Biochemist: Which surface does this antibody Fv cover on the tectonin domain-containing protein from Burkholderia ubonensis?

Structural biologist: A patch of glycine-rich loops and neighbouring strands. Every structure and outcome here is computed, and none comes from an assay.

Biochemist: The target sequence is MSTGTSWVELPGAANDIGVGSDGSVWVTDTNKVGGGFGIYRWNGTGWDNVSGGAVNISVSPNGLPWVVNSEGAIYRRA

The starting Fv, numbered sequentially along each chain, is VH: QVQLVQSGAEVKKPGSSVKVSCKASGYTIKKFLMHWVRQAPGQGLEWIGWIDPADGDTEYNEKFKGKATITADESTNTAYMELSSLRSEDTAVYYCARQDYHLNLDYWGQGTLVTVSS VL: DIQMTQSPSTLSASVGDRVTITCRSSQSVAQNLGHNLLEWYQQKPGKAPKLLIYKASNLQSGVPARFSGSGSGTEFTLTISSLQPDDFATYYCFQSRSSPLTFGQGTKVEVK

What happens with heavy-chain D52S and Q99W together?

Structural biologist: Asp52 forms a salt bridge with target Lys32 and hydrogen-bonds to the target's Gly35 backbone, while Gln99 bonds to the Lys32 backbone. The variant is inferior by the score. Trp99 keeps its backbone bond, but Ser52 only grazes Lys32, which pairs with heavy-chain Asp55 instead. Losing the aspartate may be the cost, though the substitutions are not separated.

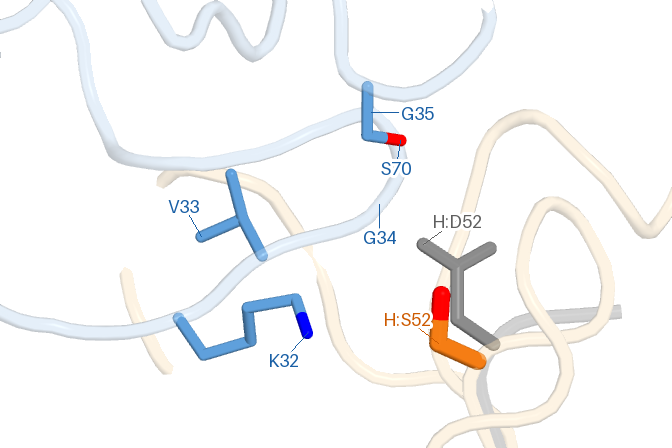
Heavy-chain D52S near target Lys32 and Gly35, with the old side chain gray, the new one orange and target residues blue. Only one of the repeated predictions is pictured each time, with dashes for its possible hydrogen bonds; the text follows the consensus of the predictions, so the two can differ.

Biochemist: And heavy-chain N104E?

Structural biologist: Asn104 has no stable contact with the target. Predicted binding is essentially unchanged. Glu104 makes none either, and the starting design remains the parent.

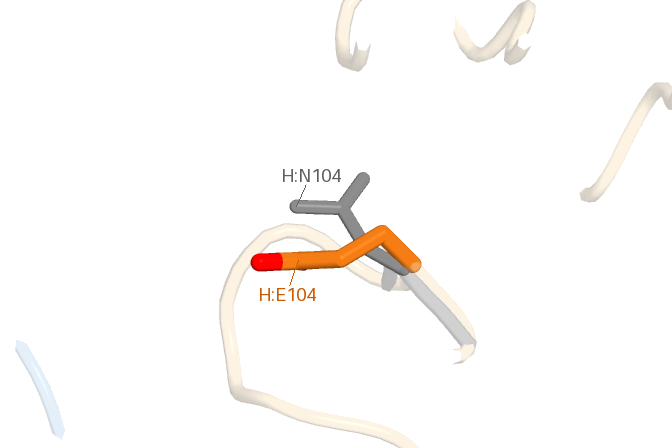
Heavy-chain N104E, with no target residue close enough to draw.

Biochemist: What about light-chain L33S?

Structural biologist: Leu33, in CDR-L1, lies against target Gly12, Val27, Asp29, Tyr40 and Trp47. The substitution is predicted to weaken binding. Serine reaches only Trp47, and is probably too small and polar to cover this largely hydrophobic patch.

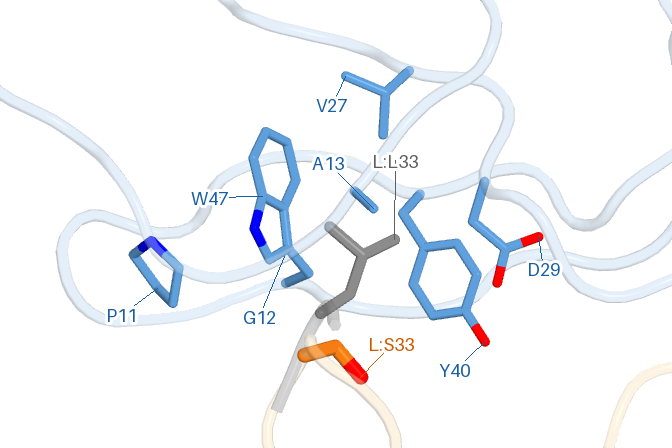
Light-chain L33S near target Val27, Tyr40 and Trp47.

Biochemist: How does heavy-chain F32P fare?

Structural biologist: Phe32, in CDR-H1, just brushes target Gly34. The predicted effect is negative. Proline brushes it too, so the direct contact explains little; perhaps the loop's shape suffers.

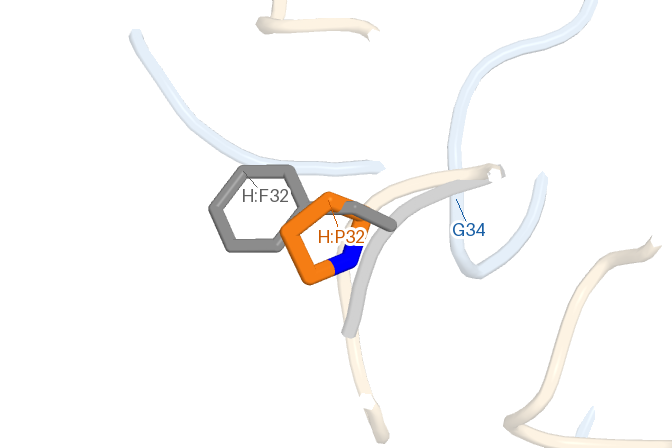
Heavy-chain F32P beside target Gly34.

Biochemist: And heavy-chain A54I?

Structural biologist: Ala54, in CDR-H2, rests on target Glu71. This variant is superior by the score and becomes the parent. Isoleucine touches target Gly35 as well, and heavy-chain Asp52 now meets target Gly34. The larger side chain likely fills space against the glycine loop.

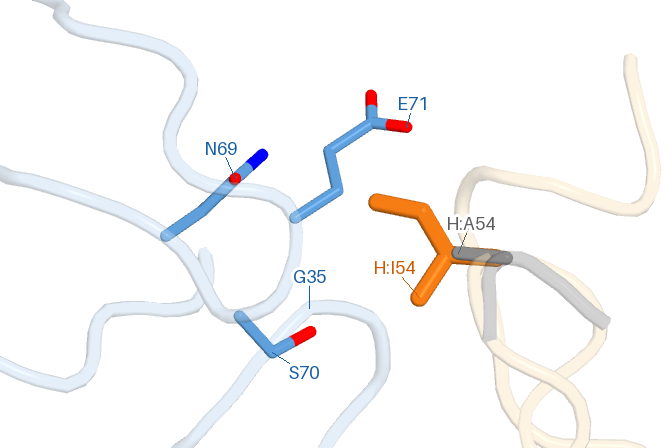
Heavy-chain A54I near target Gly35 and Glu71.

Biochemist: What comes of heavy-chain L103Y with light-chain Q31N?

Structural biologist: In this parent, Leu103 of CDR-H3 touches target Asn31, while Gln31 holds no lasting contact. The pair is predicted to strengthen binding, and both carry forward. Tyr103 lies against target Asn31, Val33 and Tyr40 and hydrogen-bonds to Asp29 and Tyr40. Light-chain Asn31 bonds to target Asp29, Asn31 and Tyr40. This polar network plausibly explains the gain, but neither substitution can claim it alone.

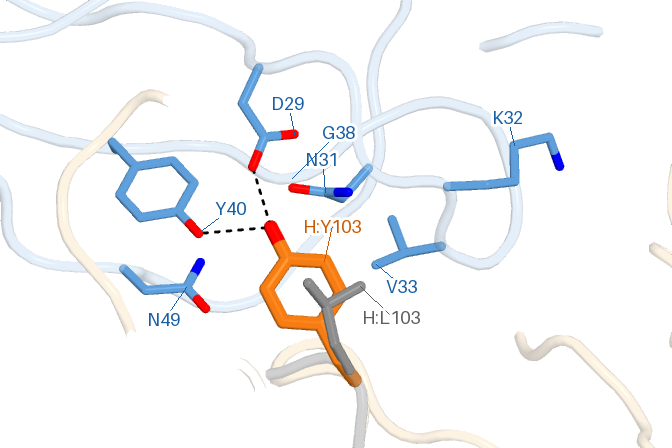
Heavy-chain L103Y near target Asp29, Asn31, Val33 and Tyr40.

Biochemist: How about heavy-chain L33F with light-chain L37Q?

Structural biologist: Leu33 covers target Lys32, Val33 and Gly34, and Leu37 touches target Asn31. By the score, the variant is inferior. Phe33 covers the same residues, Gln37 hardly reaches Asn31, and heavy-chain Asp52 loses its salt bridge and backbone bond. The ring may crowd that aspartate, although either substitution could be responsible.

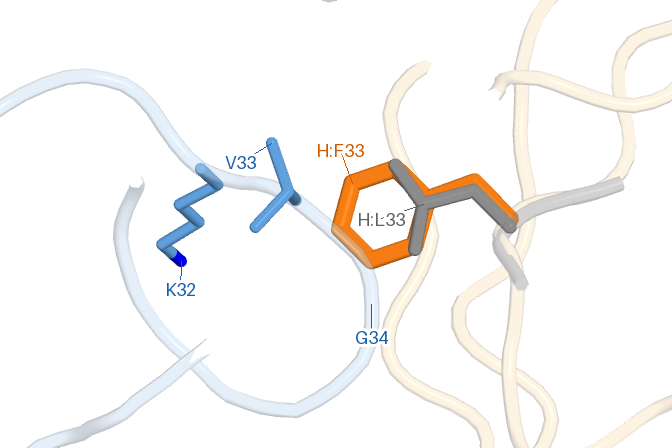
Heavy-chain L33F against target Lys32, Val33 and Gly34.

Biochemist: And heavy-chain Y103L with light-chain K55Q?

Structural biologist: Tyr103 bonds to target Asp29 and Tyr40, and Lys55 to target Asn49. The predicted effect is negative. Leucine keeps nonpolar contact with target Asn31 and Val33 but cannot make the hydroxyl's bonds, and Gln55 scarcely meets Asn49. Polar losses at either site could account for it.

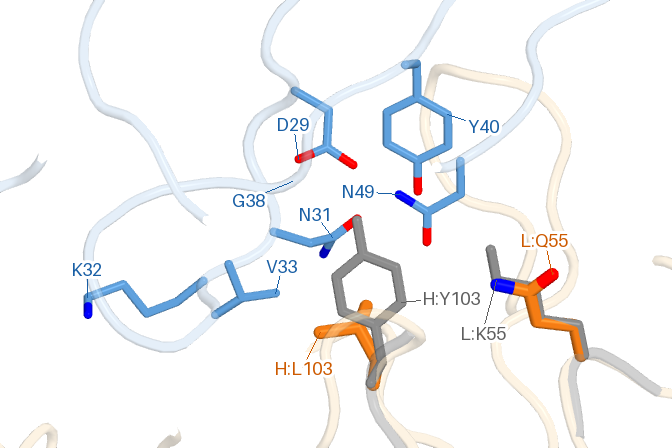
Heavy-chain Y103L and light-chain K55Q near target Asp29, Tyr40 and Asn49.

Biochemist: What do heavy-chain I54L and Y103G do?

Structural biologist: Ile54 touches target Gly35 and Glu71, while Tyr103 spans target Asp29, Asn31, Val33 and Tyr40. Together they are predicted to weaken binding. Leu54 keeps only Glu71, Gly103 has no stable contact, and heavy-chain Lys30 loses its salt bridge. Removing the ring probably leaves a gap, though isoleucine's shape may matter too.

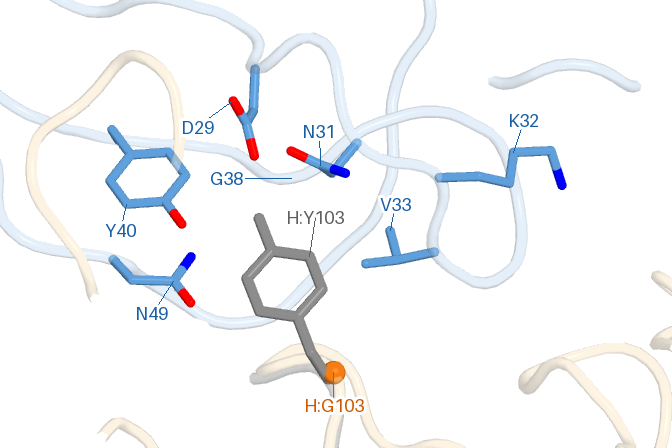
Heavy-chain Y103G near target Asp29, Asn31, Val33 and Tyr40.

Biochemist: And heavy-chain K30N with Y101S?

Structural biologist: Lys30 pairs with target Glu71, and Tyr101 lies across target Val33, Gly34, Ser51 and Gly52. The variant scores as inferior. Asn30 loses the charge pair. Ser101 gains a bond to the Gly52 backbone but leaves Val33 and Gly34, so the new bond apparently cannot offset the combined losses.

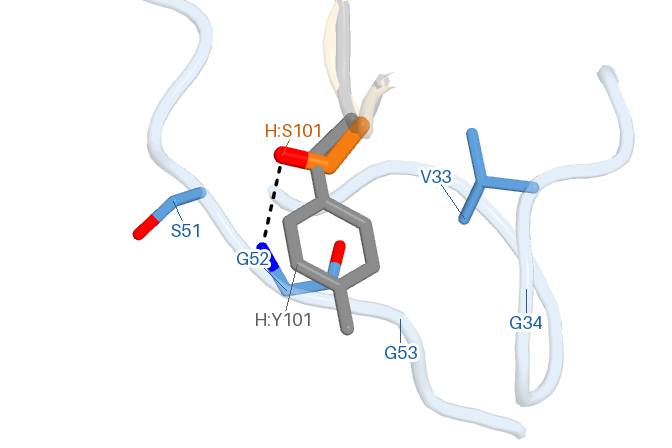
Heavy-chain Y101S near target Val33, Gly34, Ser51 and Gly52.

Biochemist: What about light-chain A30L and L101F?

Structural biologist: Neither Ala30 in CDR-L1 nor Leu101 in CDR-L3 consistently touches the target. The predicted effect is positive, and this becomes the parent. The new residues do not touch it either, so contacts offer no explanation. Firmer packing within the antibody is one possibility.

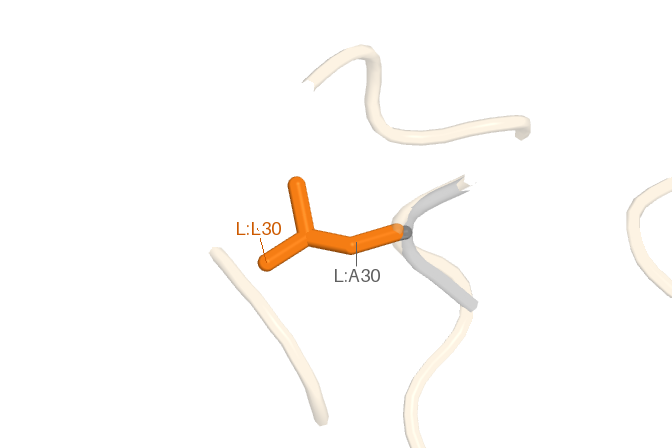
Light-chain A30L, with no target residue near enough to show.

Biochemist: And heavy-chain D52K?

Structural biologist: Asp52 pairs with target Lys32, touches Gly34 and bonds to the Gly35 backbone. The substitution is predicted to weaken binding greatly. Lysine trades all that for a hydrogen bond to target Ser70, and heavy-chain Asp57 takes up Lys32. A long, positive side chain presumably fits poorly beside the target's lysine.

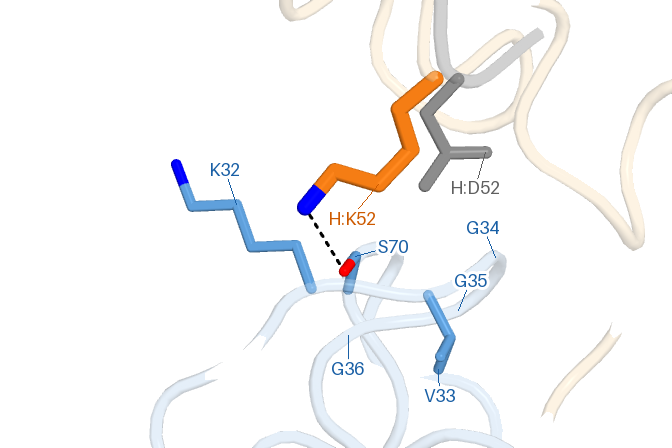
Heavy-chain D52K near target Lys32, Gly35 and Ser70.

Biochemist: How do heavy-chain L33W and Y101W fare?

Structural biologist: Leu33 and Tyr101 both lie against target Val33 and Gly34. This variant is far inferior by the score. Both tryptophans keep the old contacts and add backbone hydrogen bonds, yet heavy-chain Trp50 and Asp52 lose hold of target Lys32. The Asp52 salt bridge also disappears in the variant containing heavy-chain L33F, suggesting that bulk at 33 disturbs it, though neither variant isolates that.

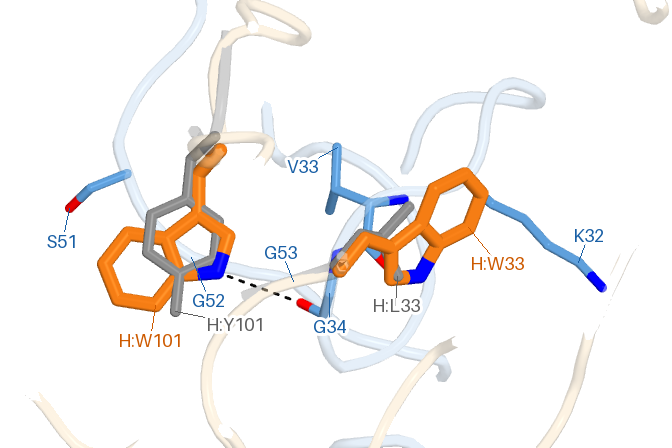
Heavy-chain L33W and Y101W around target Lys32, Val33 and Gly34.

Biochemist: And heavy-chain Y103R?

Structural biologist: Tyr103 supplies hydrogen bonds to target Asp29 and Tyr40. The predicted effect is negative. Arginine still touches target Asn31 and Val33, but bonds to the Lys32 backbone and leaves Asp29 and Tyr40. This single substitution supports the tyrosine's value, probably as a rigid ring that positions a hydroxyl.

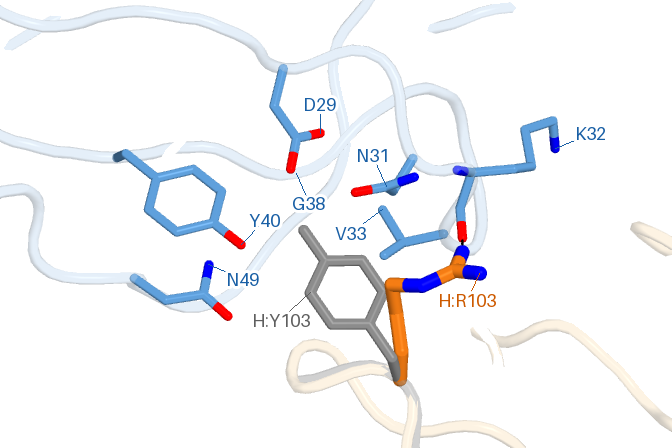
Heavy-chain Y103R near target Asp29, Lys32 and Tyr40.

Biochemist: What happens with light-chain N32Y and L33P?

Structural biologist: Asn32 bonds to target Thr30 and the Ala13 backbone, while Leu33 covers target Val27, Asp29, Tyr40 and Trp47. The score is about level, and the parent stays. Pro33 sits by target Pro11, and Tyr32 takes over the leucine's patch. It seems a neighbouring position can supply that cover.

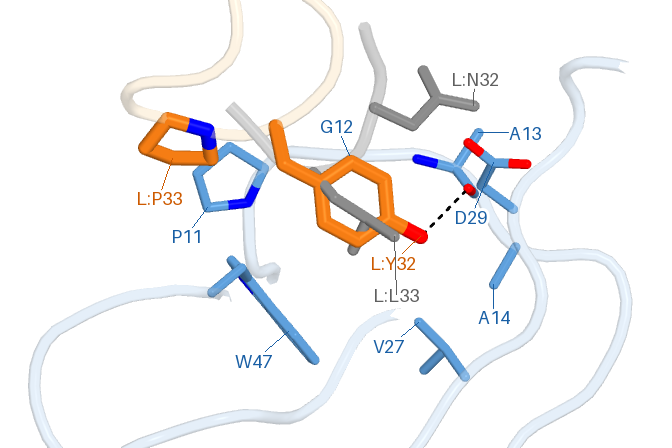
Light-chain N32Y and L33P near target Pro11, Val27 and Trp47, with the old binder laid onto the new pose.

Biochemist: And heavy-chain D52T?

Structural biologist: Asp52 holds target Lys32 by charge and the Gly35 backbone by a hydrogen bond. The predicted effect is strongly negative. Threonine merely rests against Lys32, which again pairs with heavy-chain Asp57. Since a neutral residue also costs so much, the missing carboxylate is the likely common cause at this position.

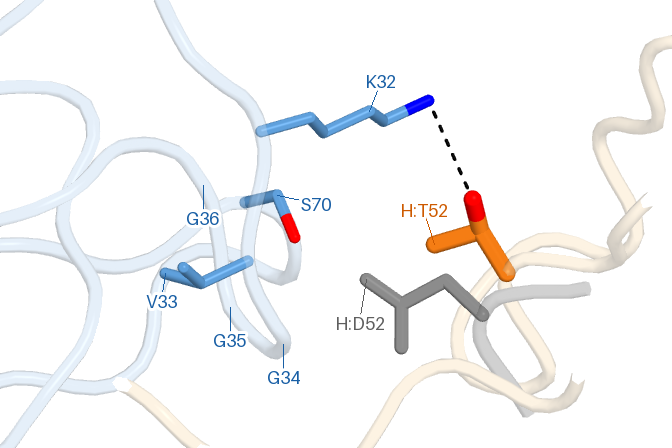
Heavy-chain D52T near target Lys32, Gly34 and Gly35.

Biochemist: What about heavy-chain Y101F with light-chain L33A?

Structural biologist: Tyr101 covers target Val33, Gly34, Ser51 and Gly52, and Leu33 covers target Val27, Asp29, Tyr40 and Trp47. The combination is predicted to weaken binding. Phe101 preserves its contacts, whereas Ala33 retains only Tyr40 and Trp47. That points to the smaller light-chain residue, as with serine, without clearing the phenylalanine.

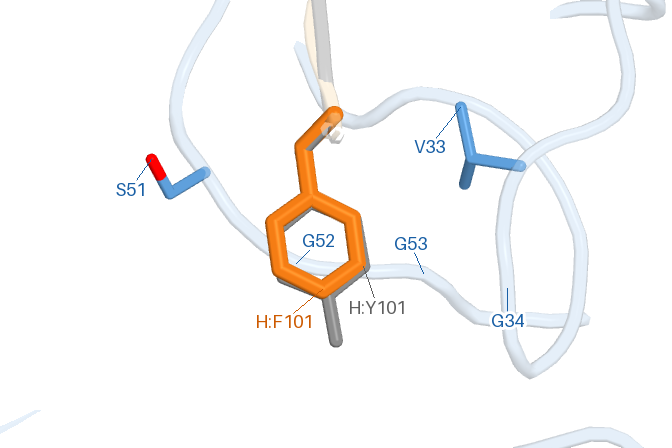
Heavy-chain Y101F against target Val33, Gly34, Ser51 and Gly52.

Biochemist: And heavy-chain Y101T with light-chain L33F?

Structural biologist: Tyr101 again bridges two target loops, and Leu33 fills the patch by target Trp47. By the score, the variant is far inferior. Thr101 bonds to the target's Gly52 backbone but gives up Gly34 and Ser51. Phe33 reaches additional target residues, yet light-chain Asn31 loses its bond to target Asn31, and the backbone pairing of light-chain Asn32 shifts. The missing ring, a displaced CDR-L1 or both may be responsible.

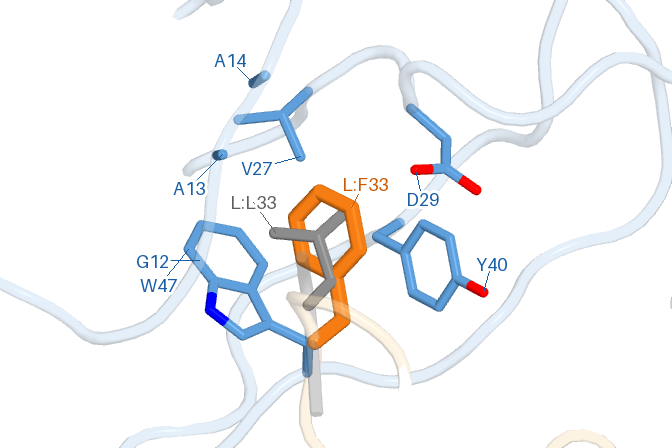
Light-chain L33F near target Ala13, Val27, Tyr40 and Trp47.

Biochemist: Which design comes out best overall?

Structural biologist: The one carrying heavy-chain A54I and L103Y with light-chain A30L, Q31N and L101F. It is far superior to the start by the score, with a confidently predicted interface.

Its sequence is VH: QVQLVQSGAEVKKPGSSVKVSCKASGYTIKKFLMHWVRQAPGQGLEWIGWIDPIDGDTEYNEKFKGKATITADESTNTAYMELSSLRSEDTAVYYCARQDYHYNLDYWGQGTLVTVSS VL: DIQMTQSPSTLSASVGDRVTITCRSSQSVLNNLGHNLLEWYQQKPGKAPKLLIYKASNLQSGVPARFSGSGSGTEFTLTISSLQPDDFATYYCFQSRSSPFTFGQGTKVEVK

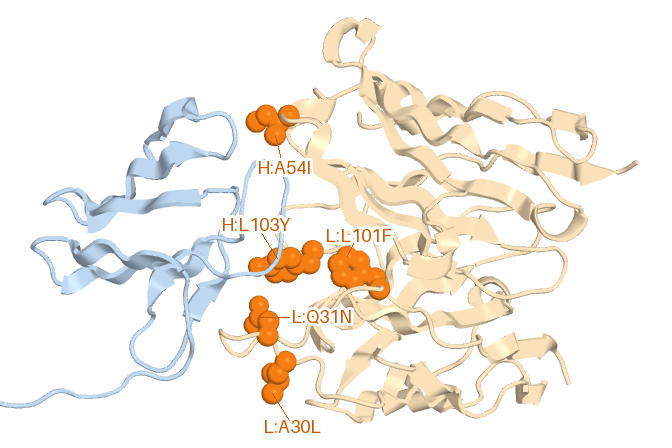
The whole final complex, with the target pale blue, the binder pale orange and side chains that differ from the start as orange spheres.

Biochemist: So what does this target want from a binder?

Structural biologist: On the heavy chain, the predictions favor aspartate at 52 facing target Lys32, isoleucine at 54 against target Gly35, and tyrosine at 103 bonding to target Asp29 and Tyr40. With less direct evidence, they favor heavy-chain Lys30 opposite target Glu71, and heavy-chain Leu33 and an aromatic ring at 101, tyrosine in the best design, against target Val33 and Gly34.

On the light chain, they favor hydrophobic cover for target Val27, Tyr40 and Trp47, supplied by Leu33. Light-chain Asn31 and Lys55 provide hydrogen bonds, and Leu30 and Phe101 appear to help indirectly, though these are only seen in paired substitutions.

They argue against replacing heavy-chain Asp52 or Tyr103, putting proline at heavy-chain 32, shrinking light-chain Leu33 without other cover and, more tentatively, placing large rings at heavy-chain 33. Extra contacts offer little predicted benefit when they come at the expense of the hold on target Lys32.